Designing a nanobody against acyl carrier protein

Target, acyl carrier protein: MVSHSRATSRPPSGADGPAPSDPEDPTGESAVAEASVEQQVREIICEKLSVNADQVTPETSFVNDIGADSLDLVELIMEFEDKFGMQIPDDKAEQILTVGDAITYIEENKG

Starting nanobody: EVQLVESGGRLVRTGGSLRLSCAASGFTFRDNLMGWFRQAPGKEREVVAAIGAGDGRTTHASFVKGRFTISRDNAKNTVYLQMNSLKPEDTAVYYCAARVGDDDSFGPGFNYWGQGTQVTVSS

This is the structural model for those sequences.
């Protein structure tokens, strides 16, 4: 008799998808050539903010959902600047509130 | 009531060193994020380094990594910027900044600024 432990709302719960543990699948194993901006941004966020990939979606808010503090946000902006070779002005950085905002800004200013 | 007063800016030679200080008052210093920014003529103000509350985890802009170090002394309510291997492009007004309040401010959240101290690096 077990009290559960494997709590899991795995596959059946929604997406008709197979049991995608989360947003790691579609780009499979062949993204070796070059990770997309989205993938790179998500990797930076998971590393710098110490969160799981499950928590990182385009709608995820850095402050409200992840609980990032002000230093975390400064670090994140600096890391994006370094990784993508760009400058993110202070007033634009204030507009980067969600993961999707970051991806959009970087895609529009890359290159 | 919140006051940030920078000092230590002056003319130094390329390759030289300089330490900036920022005396803070009017708030509970140890509980607040502190930072250094700089603004060169004709450029936007940019963050140089920041240090968190308490033991003060730090972060530095890549253009100063290995050369500048932010630190704080909570007993003296002072934040420092040690600047080594100075270059002419480091010439700017340097500002101390703090994030103060029980706020949910968005973004980096620095809401109080000092008057600035001029650093000039000559050849």
């Amino acid at each position: 008799m077990v009290s559960h432990s494997r709590a899991t709302s795995r596959p059946p719960s929604g997406a008709d998808g197979p049991a995608p543990s989360d947003p790691e699948d579609p780009t499979g194993e062949s993204a070796v050539a070059e990770a997309s901006v989205e993938q790179q941004v998500r990797e930076i966020i998971c590393e710098k903010l110490s969160v799981n990939a499950d928590q990182v979606t385009p709608e995820t808010s850095f402050v409200n959902d992840i609980g990032a503090d002000s230093l975390d946000l400064v670090e994140l902006i600096m890391e994006f600047e370094d990784k993508f070779g760009m400058q993110i002005p202070d007033d634009k950085a204030e507009q980067i509130l969600t993961v999707g905002d970051a991806i959009t800004y970087i895609e529009e200013n890359k290159g | 009531e919140v006051q940030l007063v920078e000092s230590g800016g002056r003319l130094v030679r390329t390759g030289g060193s300089l330490r900036l200080s920022c005396a803070a008052s009017g708030f509970t210093f140890r509980d607040n994020l502190m930072g250094w920014f700089r603004q060169a003529p004709g450029k936007e103000r940019e963050v140089v380094a920041a240090i968190g509350a308490g033991d003060g985890r730090t972060t530095h802009a890549s253009f100063v990594k290995g050369r500048f170090t932010i630190s704080r002394d909570n007993a003296k309510n002072t934040v420092y910027l040690q600047m080594n291997s100075l270059k002419p492009e480091d010439t700017a007004v340097y500002y101390c900044a703090a994030r103060v309040g029980d706020d949910d401010s968005f973004g980096p959240g620095f809401n109080y600024w000092g008057q600035g101290t001029q650093v000039t690096v000559s050849s």

The site is a mostly helical surface where the target's hydrophobic L71, V74 and M78 lie among acidic residues such as D69, D72, E75 and E94. Numbering runs sequentially along each chain, with no antibody scheme. All structures and outcomes here are computed predictions, judged at the interface rather than measured. Each round alters the working design, the best nanobody so far, and changes carry forward only where stated.

Round 1 combines L33Q in CDR1 with P108S and F110L in CDR3. L33 rests against target S70 and L71, P108 against target E94, and F110 against target V74. The variant underperforms badly in silico and cannot be placed reliably on the target. Disturbing three nonpolar side chains at once may remove too much packing.

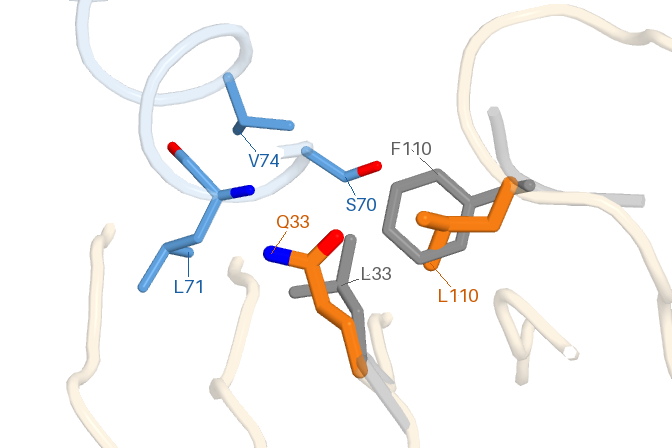
L33Q and F110L overlaid on the earlier pose, with old side chains gray, new ones orange, and target S70, L71 and V74 blue. These views use one predicted model apiece and draw its polar contacts as dashes; the text goes by what most predictions agree on, which may be fewer bonds.

Round 2 makes L33V, next to target S70 and L71, along with A50M in CDR2 and G107L in CDR3. A50 grazes target L71 and V74, and G107 grazes target S70 and L73. The set is expected to reduce affinity sharply. No clear binding mode emerges, perhaps because positions 50 and 107 lack room for larger residues.

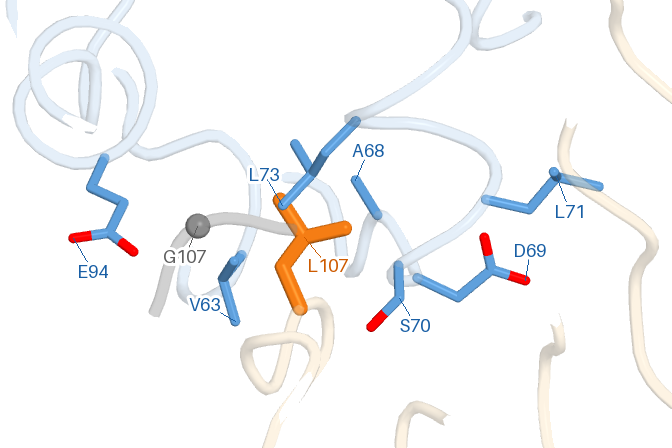
G107L overlaid on the earlier pose, near target D69, S70 and L73.

Round 3 changes CDR2 with I51P, R57K and T58V. R57 forms salt bridges to target D72 and E75 and lies against target L71, which I51 only brushes; T58 has no consistent partner. Together they are expected to hurt greatly, and the docking becomes uncertain. Proline may distort the backbone, and lysine may not reproduce arginine's bridges.

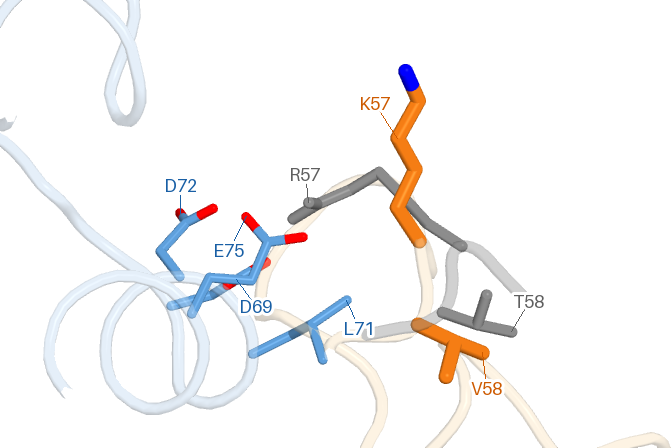
R57K and T58V overlaid on the earlier pose, with target L71, D72 and E75.

Round 4 tries L33I alone, where leucine meets target S70 and L71. Predicted affinity is essentially unchanged, and L33 stays. Isoleucine keeps both contacts, suggesting that a similar hydrophobic shape serves equally well.

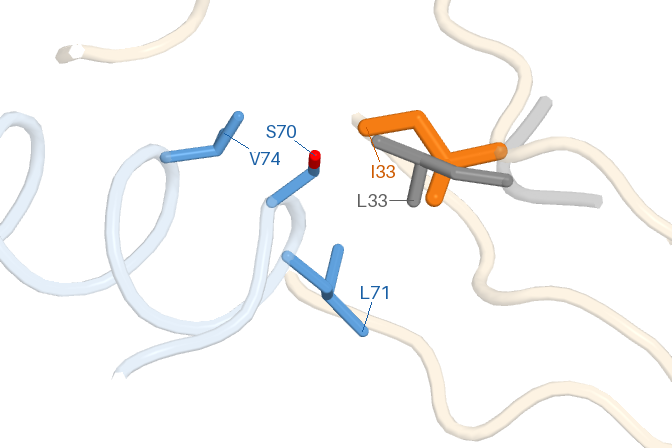
L33I beside target S70, L71 and V74.

Round 5 brings T59I, P108E and F110Y. T59, in CDR2, sits against target E75 and M78, while P108 and F110 meet target E94 and V74 respectively. In silico the variant underperforms by a wide margin, with no dependable placement. Repulsion between the new glutamate and target E94 is one possible cause.

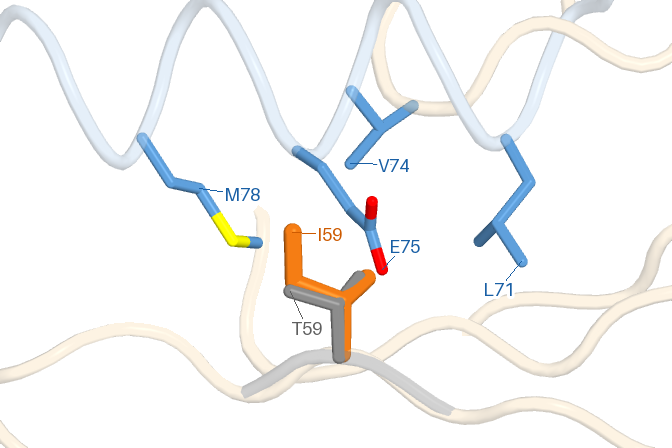
T59I overlaid on the earlier pose, near target E75 and M78.

Round 6 introduces R57M, T59Y and R99T. R57 pairs with target D72 and E75, T59 touches target E75 and M78, and R99 in CDR3 hydrogen-bonds to target S70. These changes are expected to reduce affinity heavily, and the complex is poorly defined. Losing two positive charges probably suits this acidic surface badly.

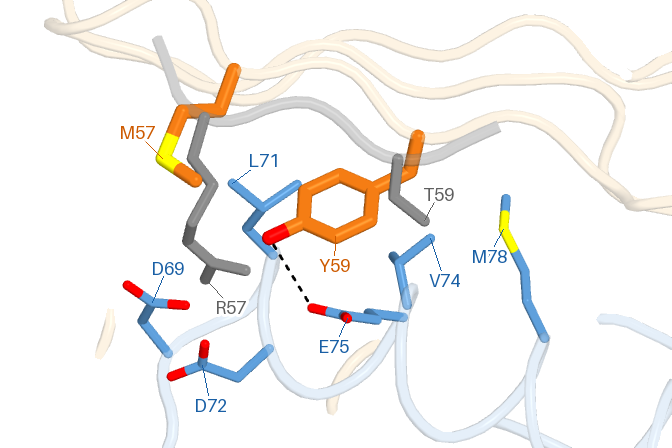
T59Y and R57M with target L71, D72, E75 and M78.

Round 7 makes only T59V, at the threonine facing target E75 and M78. This is expected to enhance affinity, and V59 joins the working design. Valine keeps both contacts and adds target L71, while binder W113 gains contact with target D90. Swapping a hydroxyl for a methyl likely matches the hydrophobic patch without adding bulk.

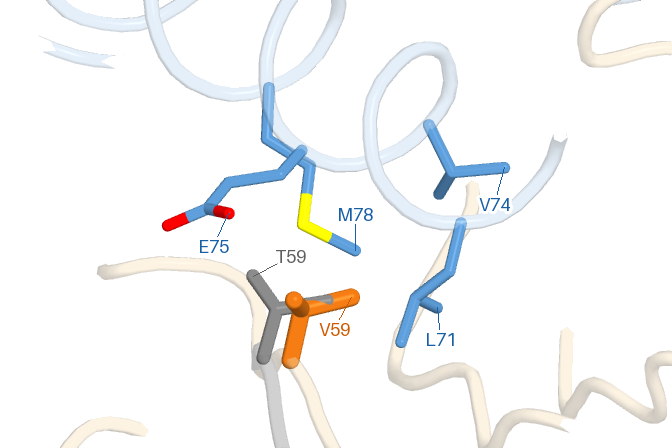
T59V among target L71, V74, E75 and M78.

Round 8 tests T58A, at a residue that now lightly touches target L71. The variant performs about equally in silico and is not kept. Alanine makes the same faint contact, so the threonine side chain probably contributes little.

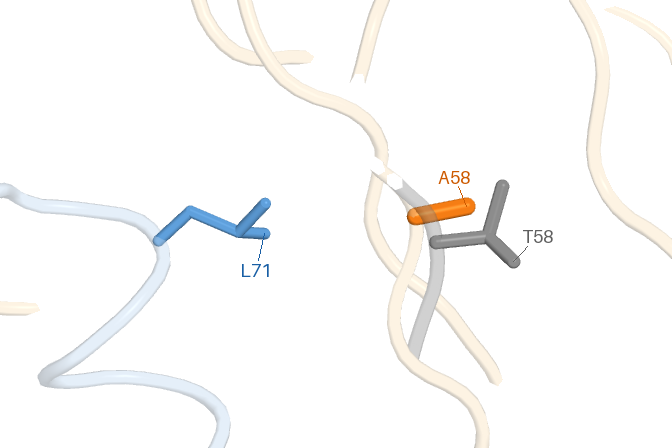
T58A near target L71.

Round 9 makes D104Y in CDR3, where aspartate has no lasting contact with the target. It is expected neither to help nor to hurt, so D104 remains. Tyrosine just reaches target V63 and S70, apparently too lightly to matter.

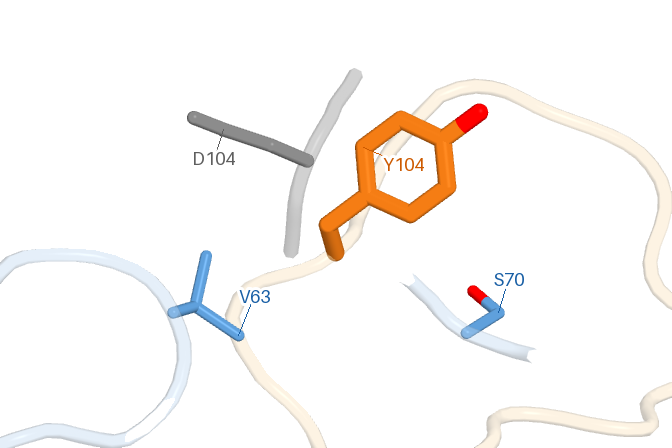
D104Y near target V63 and S70.

Round 10 combines R57L, V59T and G109R. R57 now bridges target D69, D72 and E75, V59 contacts target L71, E75 and M78, and G109 in CDR3 skims target E94. The combination is expected to hurt severely, and no trustworthy arrangement is found. Leucine cannot form salt bridges and threonine undoes the earlier gain, both plausible costs.

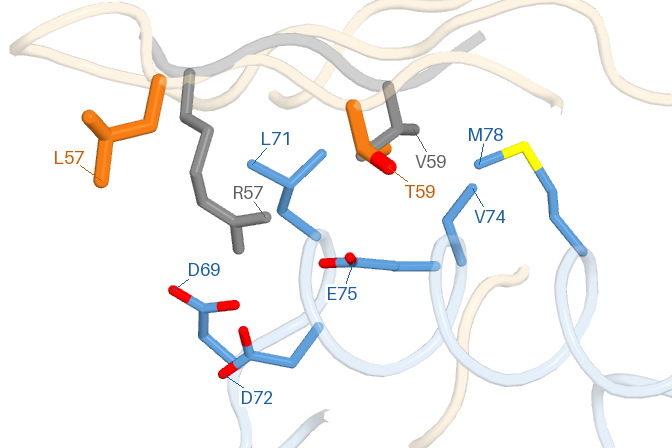
V59T and R57L with target D69, L71, D72, E75 and M78.

Round 11 repeats R57L and V59T at those same contacts, this time with F106G, at a CDR3 residue that brushes target E94. It underperforms markedly in silico, with its orientation unresolved. The resemblance to round 10 points toward the shared changes, though a more flexible loop could also contribute.

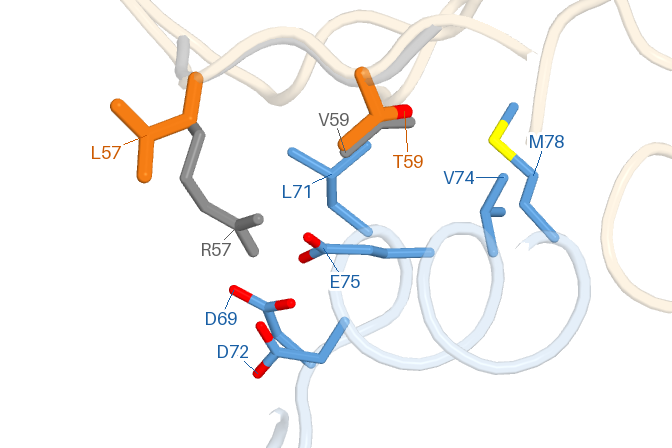
R57L and V59T overlaid on the earlier pose, with target D69, L71, D72 and E75.

Round 12 makes R30S, L33M and F106P. R30 in CDR1 has no regular partner, L33 lies on target S70 and L71, and F106 brushes target E94. The set is expected to enhance affinity greatly, and all three enter the working design. M33 keeps leucine's contacts and adds target V74, P106 settles against target V63 and D69, and S30 remains unengaged.

Elsewhere, binder R99 gains a salt bridge and G109 a backbone hydrogen bond to target E94, and binder D102 hydrogen-bonds to target S70. Binder F37 and R45 lose their contacts with target D90, and R57 its bridge to target E75. Flexible methionine may fill the hydrophobic patch better while proline reshapes CDR3, but no change can be credited alone.

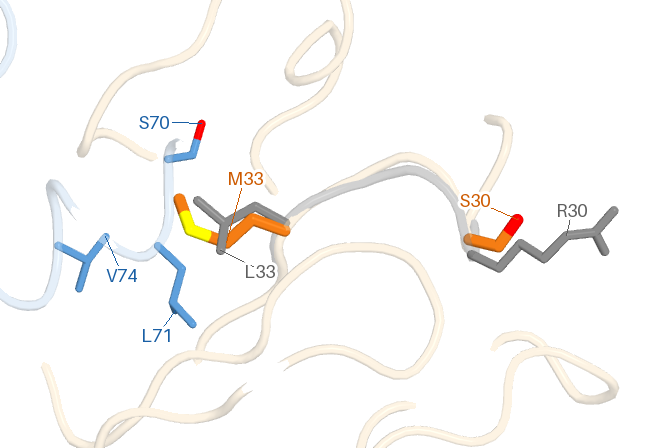
L33M and R30S with target S70, L71 and V74.

Round 13 applies R99T by itself, to the arginine paired with target E94. It is expected to reduce affinity substantially. Threonine finds no stable partner, binder D102 and G107 lose their hydrogen bonds to target S70, and P108 leaves target I77. The arginine therefore seems to help hold much of CDR3 in place.

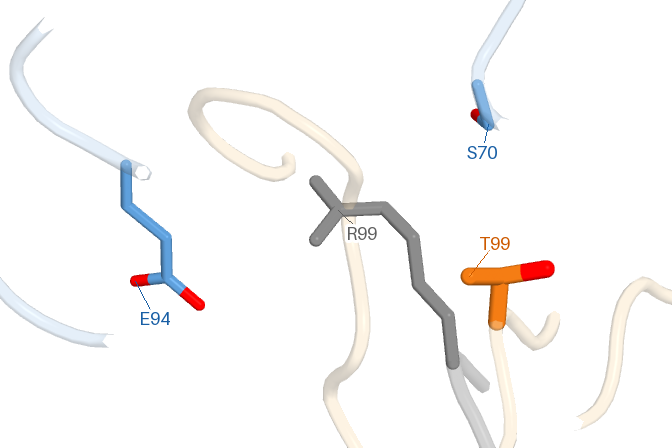
R99T with target S70 and E94.

Round 14 tries R57W alone, where arginine bridges target D69 and D72 and leans on target L71. The variant underperforms severely in silico and has no convincing fit. A bulky neutral ring presumably cannot stand in for a positive charge between two aspartates.

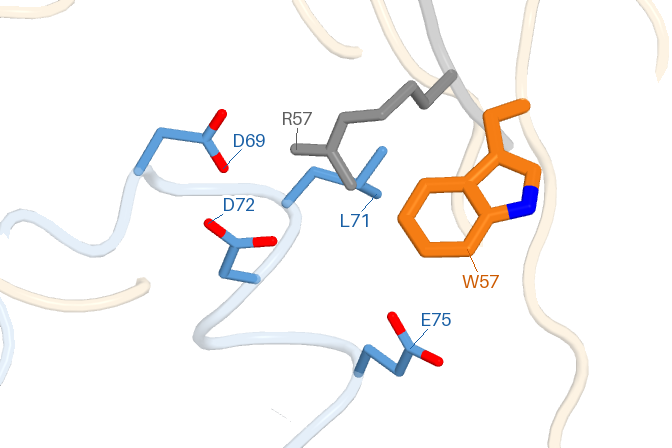
R57W beside target D69, L71, D72 and E75.

Round 15 brings I51W, D102H and P108S. I51 grazes target L71, D102 hydrogen-bonds to target S70, and P108 now nestles among target L73, V74, I77, A93 and E94. The changes are expected to hurt considerably. W51 stays marginal, H102 loses the hydrogen bond, and S108 packs only against target L73 and V74, while hydrogen-bonding to the backbone of target A93. Binder E46 gains a hydrogen bond to target Q87 and W113 touches target D90, but these gains apparently do not offset the CDR3 losses.

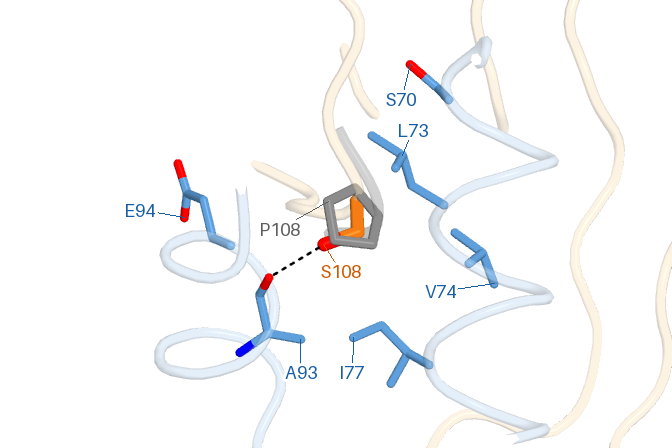
P108S among target L73, V74, I77, A93 and E94.

Round 16 combines M33S, T58G and F110Y. M33 covers target S70, L71 and V74, and T58 skims target L71. F110 rests on target V74, with a backbone hydrogen bond to target D90. The trio is expected to reduce affinity steeply, leaving the binding geometry uncertain. Placing hydroxyls beside target V74 while shortening residue 33 may weaken the hydrophobic center.

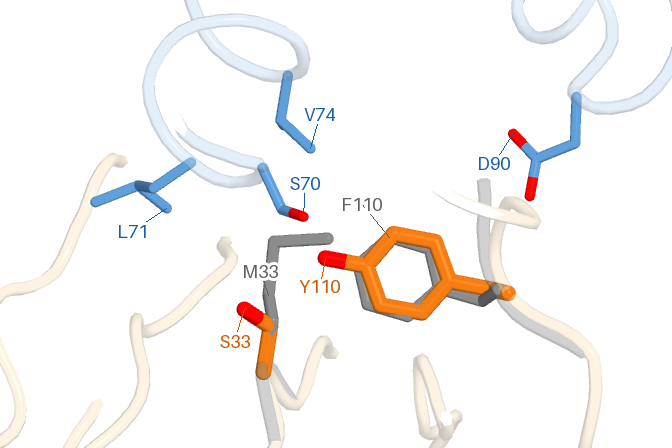
F110Y and M33S overlaid on the earlier pose, with target S70, L71, V74 and D90.

Round 17 makes M33Y, I51R and R57H. All three old residues border target L71, with M33 also meeting target S70 and V74, and R57 bridging target D69 and D72. The variant underperforms heavily in silico, without a credible docked position. Tyrosine may crowd the patch, and histidine is probably too short and too weakly charged to keep the bridges.

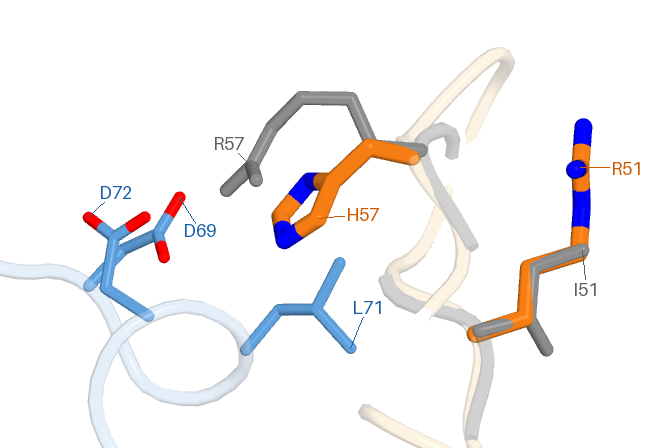
R57H and I51R overlaid on the earlier pose, with target D69, L71 and D72.

The best design overall comes from round 12. It carries R30S, L33M, T59V and F106P, far outperforms the start in silico, and has a confidently predicted interface.

Final nanobody: EVQLVESGGRLVRTGGSLRLSCAASGFTFSDNMMGWFRQAPGKEREVVAAIGAGDGRTVHASFVKGRFTISRDNAKNTVYLQMNSLKPEDTAVYYCAARVGDDDSPGPGFNYWGQGTQVTVSS

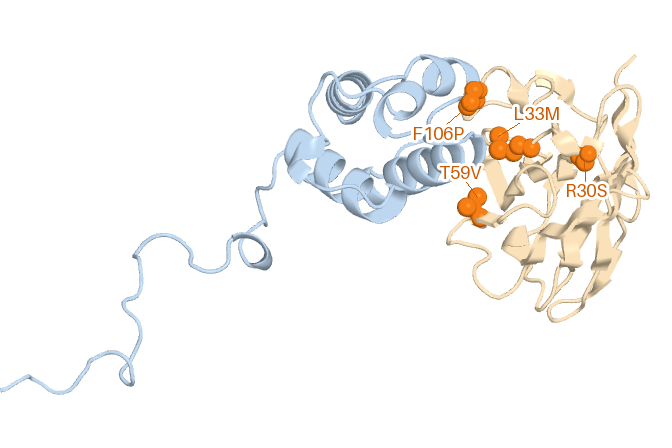
The final complex, with the target pale blue, the binder pale orange, and side chains that differ from the start as orange spheres.

The predictions favor a binder that covers target L71, V74 and M78 with nonpolar side chains: methionine at 33, valine at 47 and 59, and phenylalanine at 110. Around this center they favor arginine at 57 for target D69 and D72, and at 99 for target E94. Single changes support V59 and both arginines most directly. The favored CDR3 sets P106 against target V63 and D69 and P108 against target L73, V74 and I77, while binder D102 and S62 hydrogen-bond to target S70 and D82 respectively. Binder positions 58 and 104 appear more tolerant.

The predictions argue against replacing either arginine. Less certainly, since the evidence comes from combined changes, they disfavor polar residues at binder positions 33 and 108, substitutions at 110, and added bulk at 50, 51 and 107.